A long protein surface built from helices poses a problem of mixed chemistry: aromatic and aliphatic side chains lie among charged and polar ones, and a partner must cover the former while accommodating the latter. The target here is the clathrin/coatomer adaptor adaptin-like N-terminal domain-containing protein of Lactuca sativa, and its partner is a three-helix minibinder of 73 residues. All structures, gains, losses and neutral effects described are computational estimates, not measurements.

Target sequence: MPYAALKAREYLDKPAIHETMVKVSAYLLGEYSHLLARRPGCSPKDIFVIIHEKLPTVSTPTISILLSTYAKILMHSQPPDPELQNQIWAIFSKYETCIDTEIQQRAVQLFIFNSTLAKILNF

Starting binder: NEYEKKMDKIVDDFKKEIDEILKKYKDGKISKEELKEKAQKATSKYVNLAFRARVKNVFKNDPEAIKVLKLLQ

The predicted pose of the binder on its target:
Amino acid sequence: MPYAALKAREYLDKPAIHETMVKVSAYLLGEYSHLLARRPGCSPKDIFVIIHEKLPTVSTPTISILLSTYAKILMHSQPPDPELQNQIWAIFSKYETCIDTEIQQRAVQLFIFNSTLAKILNF
Amino acid sequence: NEYEKKMDKIVDDFKKEIDEILKKYKDGKISKEELKEKAQKATSKYVNLAFRARVKNVFKNDPEAIKVLKLLQ
């Protein structure tokens, strides 16, 4: 599985990538990217940036996986880089007003998980 | 639907587990460091459950994604 995630990370460097590969890569990197973090180009921020660059090119089902992958990246990088946390939280806030009710509900739920933890960790 | 009910239950169970951990801290049964560690573990568990439920729901109707996943492994 980590091998597959490494291949997915390498595929995301390509300039023209099919949405199906973005979807599968988001899953694999959400599951396993914390095992790759010592590799060049695979830090939590690196993984976030390369996946997030694909967000404008994909459809609603893939967006929902990308949002979930961002939450996984934060959970695996505790304590998180404050800049990365703020970027991801801003994305959740943006999608809380999405017309698509599935995306909206997922963004709300992901923010609940992350903000609840942050309150406790800063206590 | 069944998927939405599952997602709602994951969130409700998260809130319940966090409340239980906070009560133990308030009762003096765990330290502040133990509170933070337990909250982080619980949150990671429920984020992972929600992630896997979301992926399963999206992939069940996408045989091409399943094919690509198999080719990468």

Each variant is made from, and compared with, the incumbent, the best design so far. Replaced residues always belong to the binder.

The predicted interaction benefits from glutamine in place of Met7 and tryptophan in place of Phe14, both in helix 1. Gln7 stays against target Arg106 and adds a hydrogen bond to Gln109. The larger ring of Trp14 retains target Phe113 and Thr116 and reaches Ile112. Either gain may outweigh the packing lost by binder Ile18 and Leu22, and both replacements are carried forward.

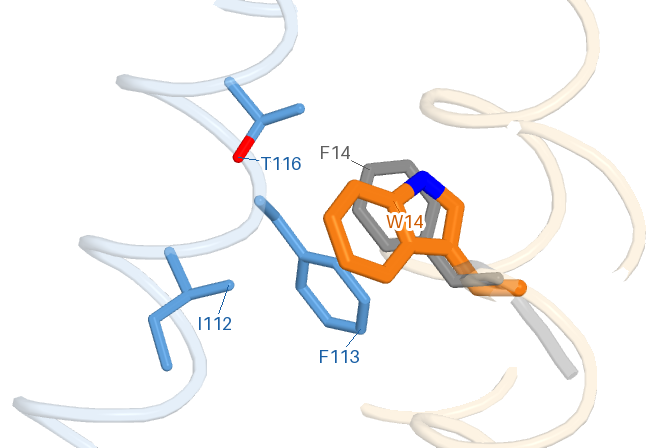
Tryptophan (orange) in place of Phe14 (gray), with target Ile112, Phe113 and Thr116 (blue). These views use one predicted model apiece and draw its polar contacts as dashes; the text goes by what most predictions agree on, which may be fewer bonds.

With methionine in place of Glu4, methionine in place of Val47 and glutamine in place of Arg54, modelled binding improves on the incumbent. Met4 lies against target Thr101, Glu102 and Gln105, where glutamate had no lasting contact. In helix 2, Met47 keeps valine's partners. Gln54 gives up a salt bridge to target Glu102 but hydrogen-bonds to Ser64 and Ser68, and its neutral amide plausibly relieves repulsion from target Arg106. All three replacements join the incumbent.

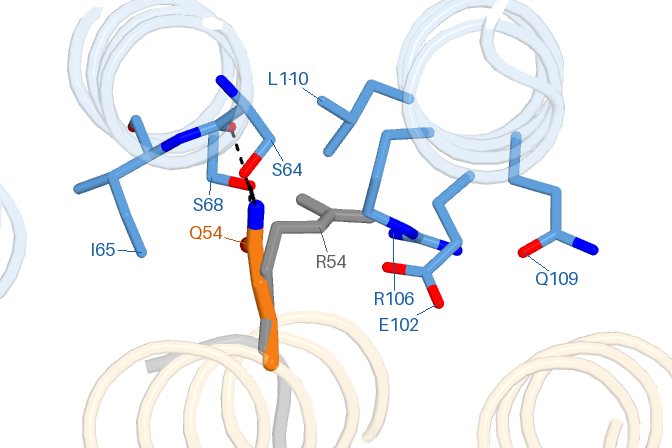
Glutamine in place of Arg54, with target Ser64, Ser68, Glu102 and Arg106.

With serine in place of Lys32, tyrosine in place of Met47 and phenylalanine in place of Ala50, the target is predicted to be engaged less well. Ser32 loses lysine's packing and hydrogen bond at target Phe123. Both new rings touch target Phe113 and find further partners, but binder Met4 loses part of its packing. The added bulk may disturb how the helices sit.

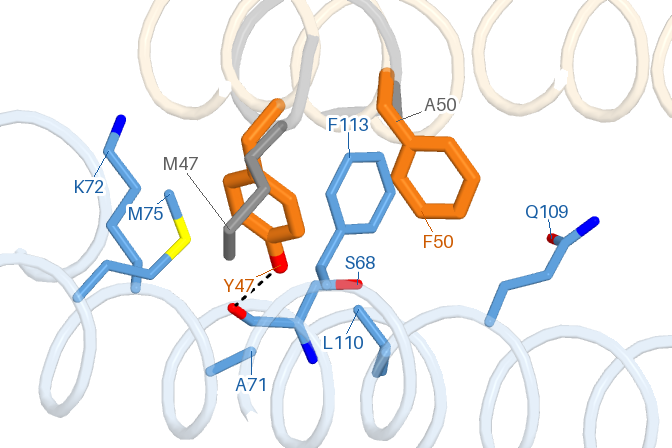
Tyrosine in place of Met47 and phenylalanine in place of Ala50, with target Ser68, Gln109 and Phe113.

Methionine in place of Trp14, valine in place of Lys36 and glutamine in place of Phe51 leave computed binding greatly weakened. Met14 holds only target Phe113, and Val36 cannot supply lysine's hydrogen bonds to the target backbone. Phe51 had spanned target Tyr27, Gly30, Glu31, Ser68 and Lys72, whereas glutamine only touches Tyr27 and hydrogen-bonds to Lys72. Removing two broad aromatic faces probably contributes to the loss.

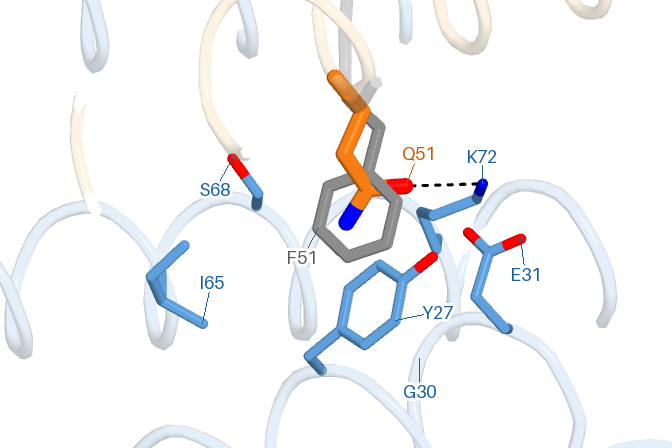
Glutamine in place of Phe51, with target Tyr27, Gly30, Glu31 and Lys72.

Histidine in place of Met4, lysine in place of Asp62 and tyrosine in place of Glu64 have an unfavorable predicted effect. His4 preserves much of methionine's packing and hydrogen-bonds to target Glu102, while Tyr64 finds no stable partner. A likelier liability is the charge reversal at loop position 62, which abolishes a salt bridge to target Lys23.

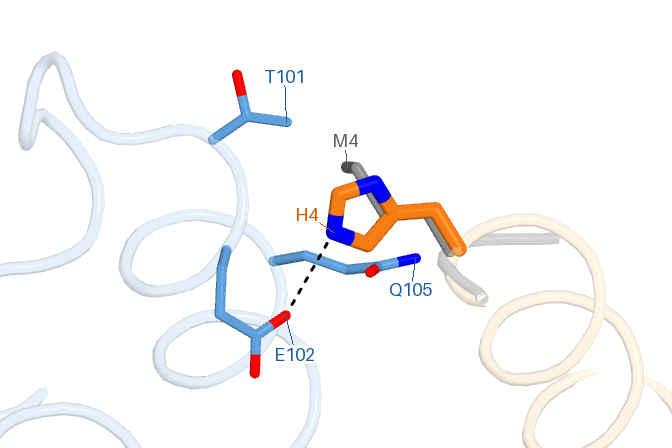
Histidine in place of Met4, with target Thr101, Glu102 and Gln105.

One would expect the variant with valine in place of Ile18 and leucine in place of Val58 to bind about as tightly as the incumbent. Position 18 only grazes target Ile120 either way, and Leu58 meets the same target residues as valine: Lys23, Pro61 and Ile65. These aliphatic exchanges appear tolerated, but a tie leaves the incumbent standing.

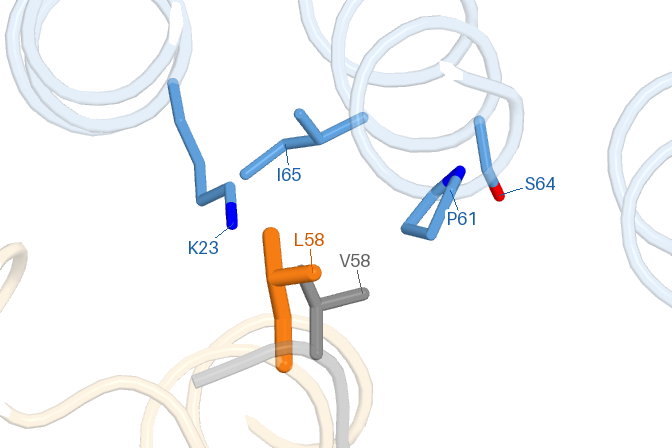
Leucine in place of Val58, with target Lys23, Pro61 and Ile65.

The modelled interaction is essentially unaffected by methionine in place of Tyr25 and alanine in place of Leu35. Met25 still covers target Phe123, while Ala35 falls short of both Ile120 and Phe123. Binder Ile18, Leu22 and Lys36 pick up contacts with that pair, which may compensate.

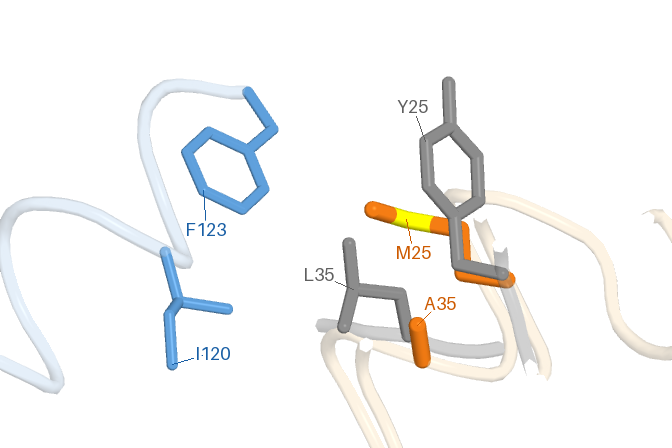
Methionine in place of Tyr25 and alanine in place of Leu35, with target Ile120 and Phe123.

For tyrosine in place of Gln7, tyrosine in place of Asp62 and histidine in place of Val68, predicted binding deteriorates. Tyr7 rests on target Arg106 without glutamine's hydrogen bond, and Tyr62 forfeits the salt bridge to target Lys23. In helix 3, the more polar His68 loses target Val24. Any of these separate losses could matter.

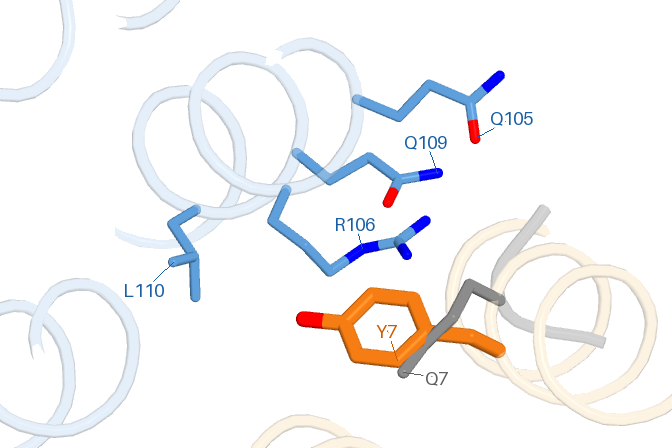
Tyrosine in place of Gln7, with target Gln105, Arg106 and Gln109.

With glutamine in place of Tyr3, leucine in place of Met47 and methionine in place of Phe59, the target is predicted to be engaged about as well as before. Gln3 lets go of target Glu102. Leu47 retains target Ala71, Lys72, Met75 and Phe113, and Met59 keeps target Lys23 and Val24 though not Tyr27. Nonpolar chains of roughly similar size seem adequate at both positions.

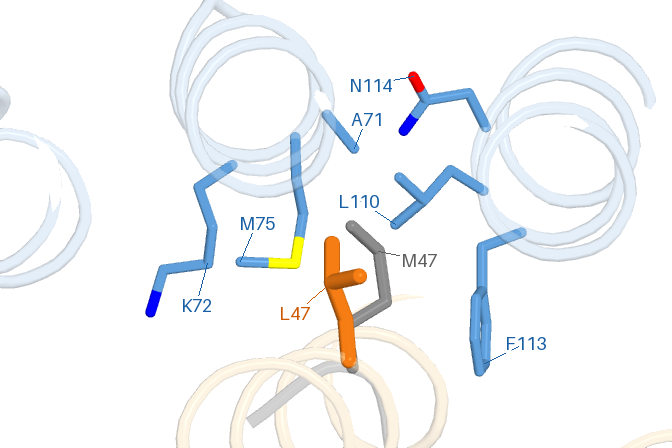
Leucine in place of Met47, with target Ala71, Lys72, Met75 and Phe113.

Methionine in place of Gln7, valine in place of Met47 and tyrosine in place of Phe51 weaken computed binding. Tyr51 keeps the ring's packing and adds hydrogen bonds to target Thr69 and the backbone of Ala26 and Tyr27. However, Met7 loses the hydrogen bond to target Arg106, and Val47 no longer reaches target Ala71. The new bonds may not repay these losses and the cost of stripping water from a hydroxyl.

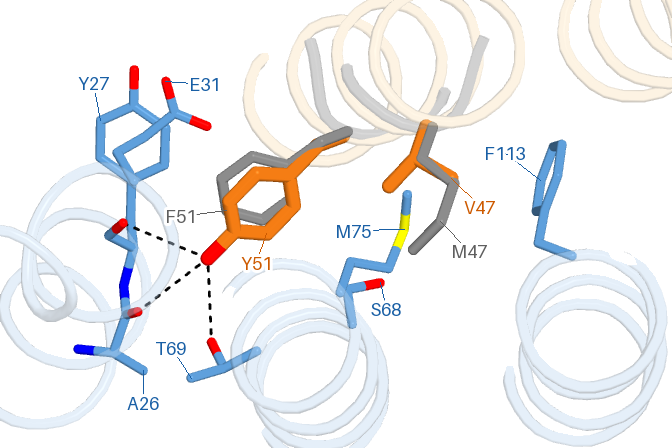
Tyrosine in place of Phe51 and valine in place of Met47, with target Ala26, Tyr27, Thr69 and Met75.

Asparagine in place of Tyr3, serine in place of Asp8 and glutamine in place of Asn48 have little predicted effect. Asn3 leaves target Glu102, and Ser8 keeps a hydrogen bond to target Gln105 but loses that to Gln109. The longer Gln48 bonds to target Glu31 as well as Lys72. These polar exchanges appear to balance.

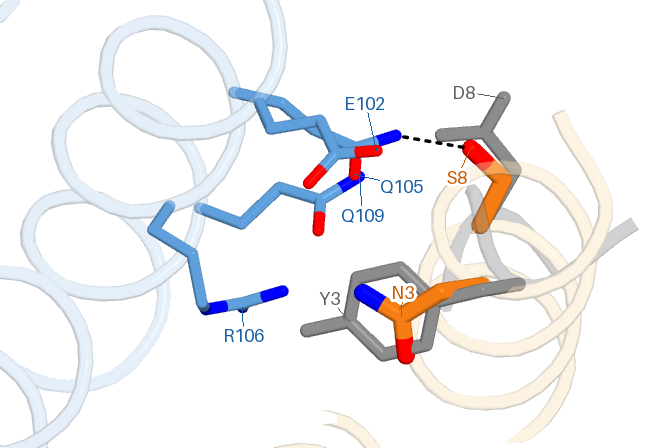
Serine in place of Asp8 and asparagine in place of Tyr3, with target Glu102, Gln105 and Gln109.

One would expect the variant with glutamate in place of Gln7, asparagine in place of Gln54 and tyrosine in place of Phe59 to bind far more weakly. Glu7 gains a salt bridge to target Arg106. The shorter Asn54 still bonds to target Ser64 and Ser68 but loses Ile65, and Tyr59 trades packing on target Tyr27 for a hydrogen bond to the Lys23 backbone. The contacts do not explain so large a decline.

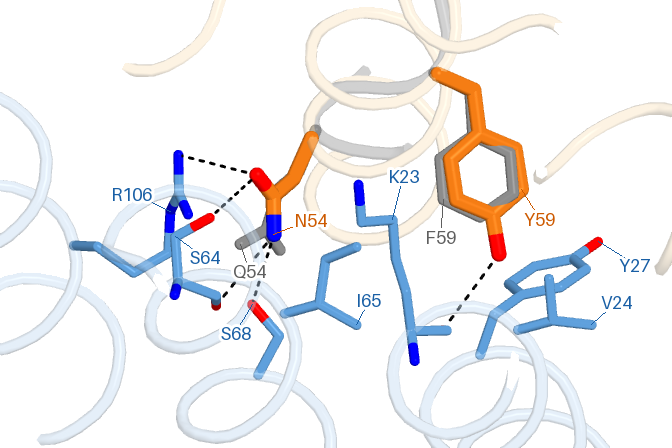
Asparagine in place of Gln54 and tyrosine in place of Phe59, with target Lys23, Tyr27, Ser64 and Ile65.

Given valine in place of Thr43, tryptophan in place of Phe59 and serine in place of Val68, modelled binding deteriorates. Val43 exchanges target Phe113 for Met75, Trp59 keeps phenylalanine's partners, and Ser68 loses target Thr20. A small hydroxyl side chain may be poor cover for target Met21 and Val24, though its effect is not isolated.

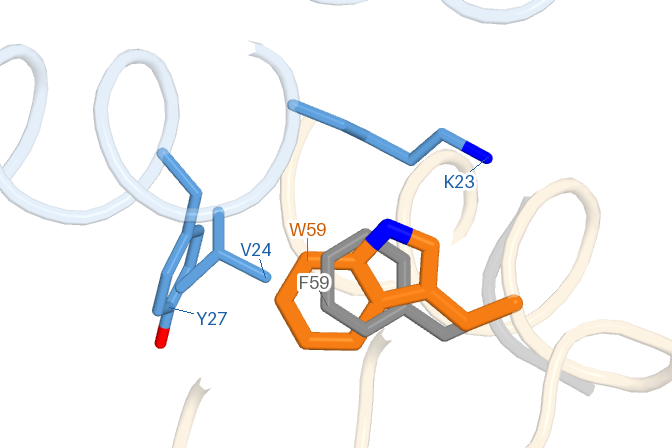
Tryptophan in place of Phe59, with target Lys23, Val24 and Tyr27.

With phenylalanine in place of Asn1, valine in place of Leu35 and alanine in place of Glu64, predicted engagement roughly matches the incumbent's. Phe1 drops a hydrogen bond to target Glu102, Val35 loses target Phe123 and only brushes Ile120, and position 64 remains at the fringe of target Thr20. Shortening Leu35 again seems to cost little.

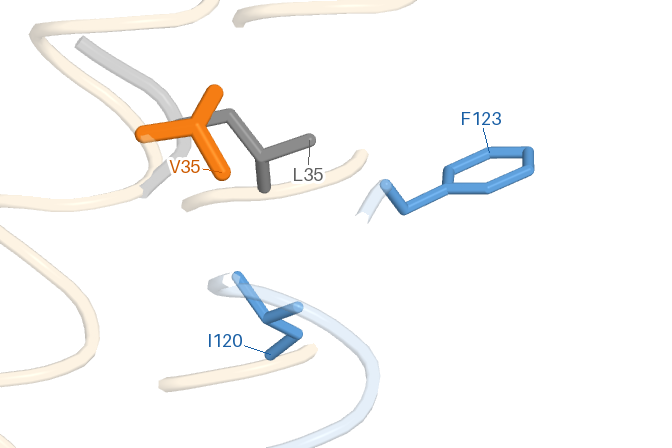
Valine in place of Leu35, with target Ile120 and Phe123.

Glutamate in place of Tyr25, glycine in place of Ala50 and lysine in place of Phe51 leave computed binding weakened. Lys51 forms a salt bridge with target Glu31 but abandons Gly30, Ser68 and Lys72, while Glu25 loses target Phe123. The ion pair seems insufficient return for the aromatic packing, and glycine may also loosen helix 2.

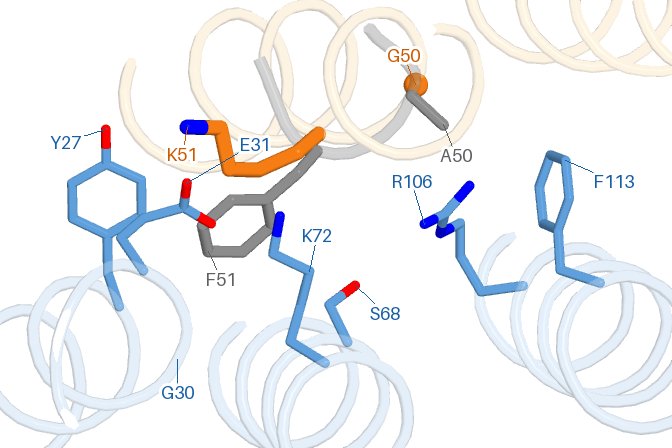
Lysine in place of Phe51 and glycine in place of Ala50, with target Tyr27, Glu31, Lys72 and Arg106.

Methionine in place of Leu35, lysine in place of Glu64 and alanine in place of Leu71 are about neutral for predicted binding. Met35 covers target Ile120 and Phe123 as leucine does. Positions 64 and 71 only skim target Thr20 and Lys7, respectively, which probably explains their tolerance of a new charge or size.

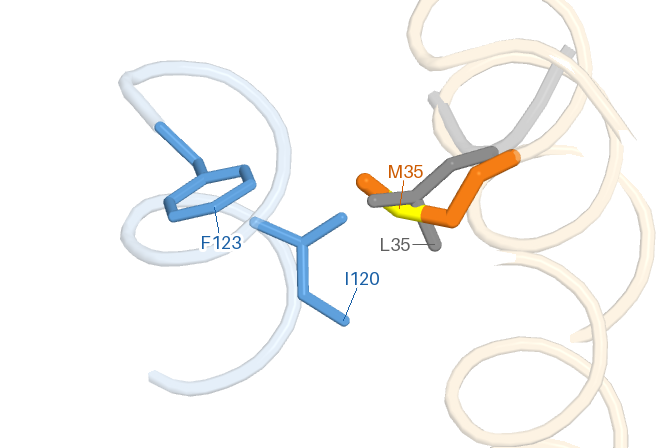
Methionine in place of Leu35, with target Ile120 and Phe123.

Glutamine in place of Tyr25, leucine in place of Thr43 and aspartate in place of Phe59 have a strongly unfavorable predicted effect. Gln25 retains target Phe123, and Leu43 adds target Met75 to threonine's partners. Asp59, however, loses target Lys23, Val24 and Tyr27 altogether. A short carboxylate appears ill suited to this largely nonpolar patch, despite the nearby lysine.

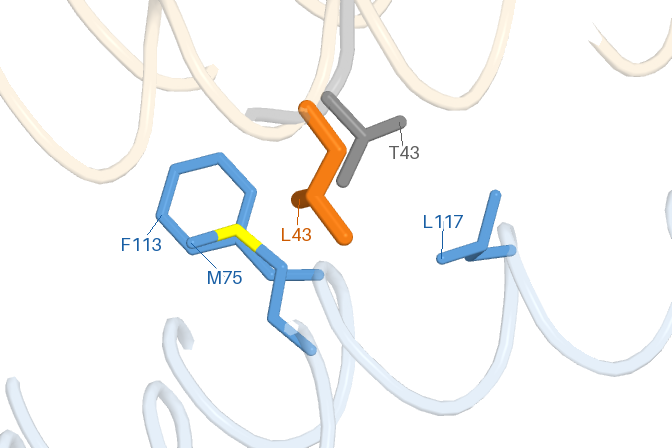
Leucine in place of Thr43, with target Met75, Phe113 and Leu117.

The best design overall is the second variant, which differs from the start by Met4, Gln7, Trp14, Met47 and Gln54. It is predicted to bind better than the starting binder, and its interface is modelled with confidence.

Final binder: NEYMKKQDKIVDDWKKEIDEILKKYKDGKISKEELKEKAQKATSKYMNLAFRAQVKNVFKNDPEAIKVLKLLQ

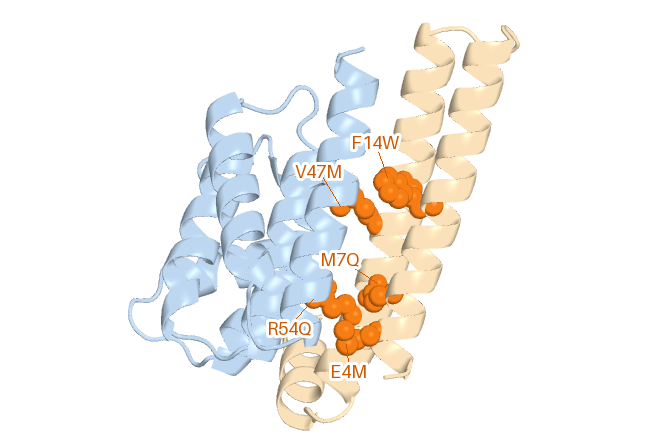
The final complex, with the target pale blue, the binder pale orange and the side chains that differ from the start as orange spheres.

The predictions favor broad nonpolar coverage with well-placed polar groups, although replacements always came in groups and each preference is an inference. Binder Trp14 supplies a large ring over target Ile112, Phe113 and Thr116, and binder Phe51 an unsubstituted one between target Tyr27 and Lys72. Methionine or leucine suits position 47, phenylalanine or methionine position 59, methionine position 4 and valine position 68. Around target Arg106, the favored arrangement is neutral glutamine at binder positions 7 and 54, while binder Asp62 offers a negative charge to target Lys23. Binder positions 3, 35 and 64 accept varied side chains.

The same predictions argue against polar replacements at binder positions 51, 59 and 68, removal of the charge at 62, and paired aromatic rings at 47 and 50. An extra hydrogen bond or salt bridge is no assurance of better predicted binding, particularly when existing packing is lost along the way.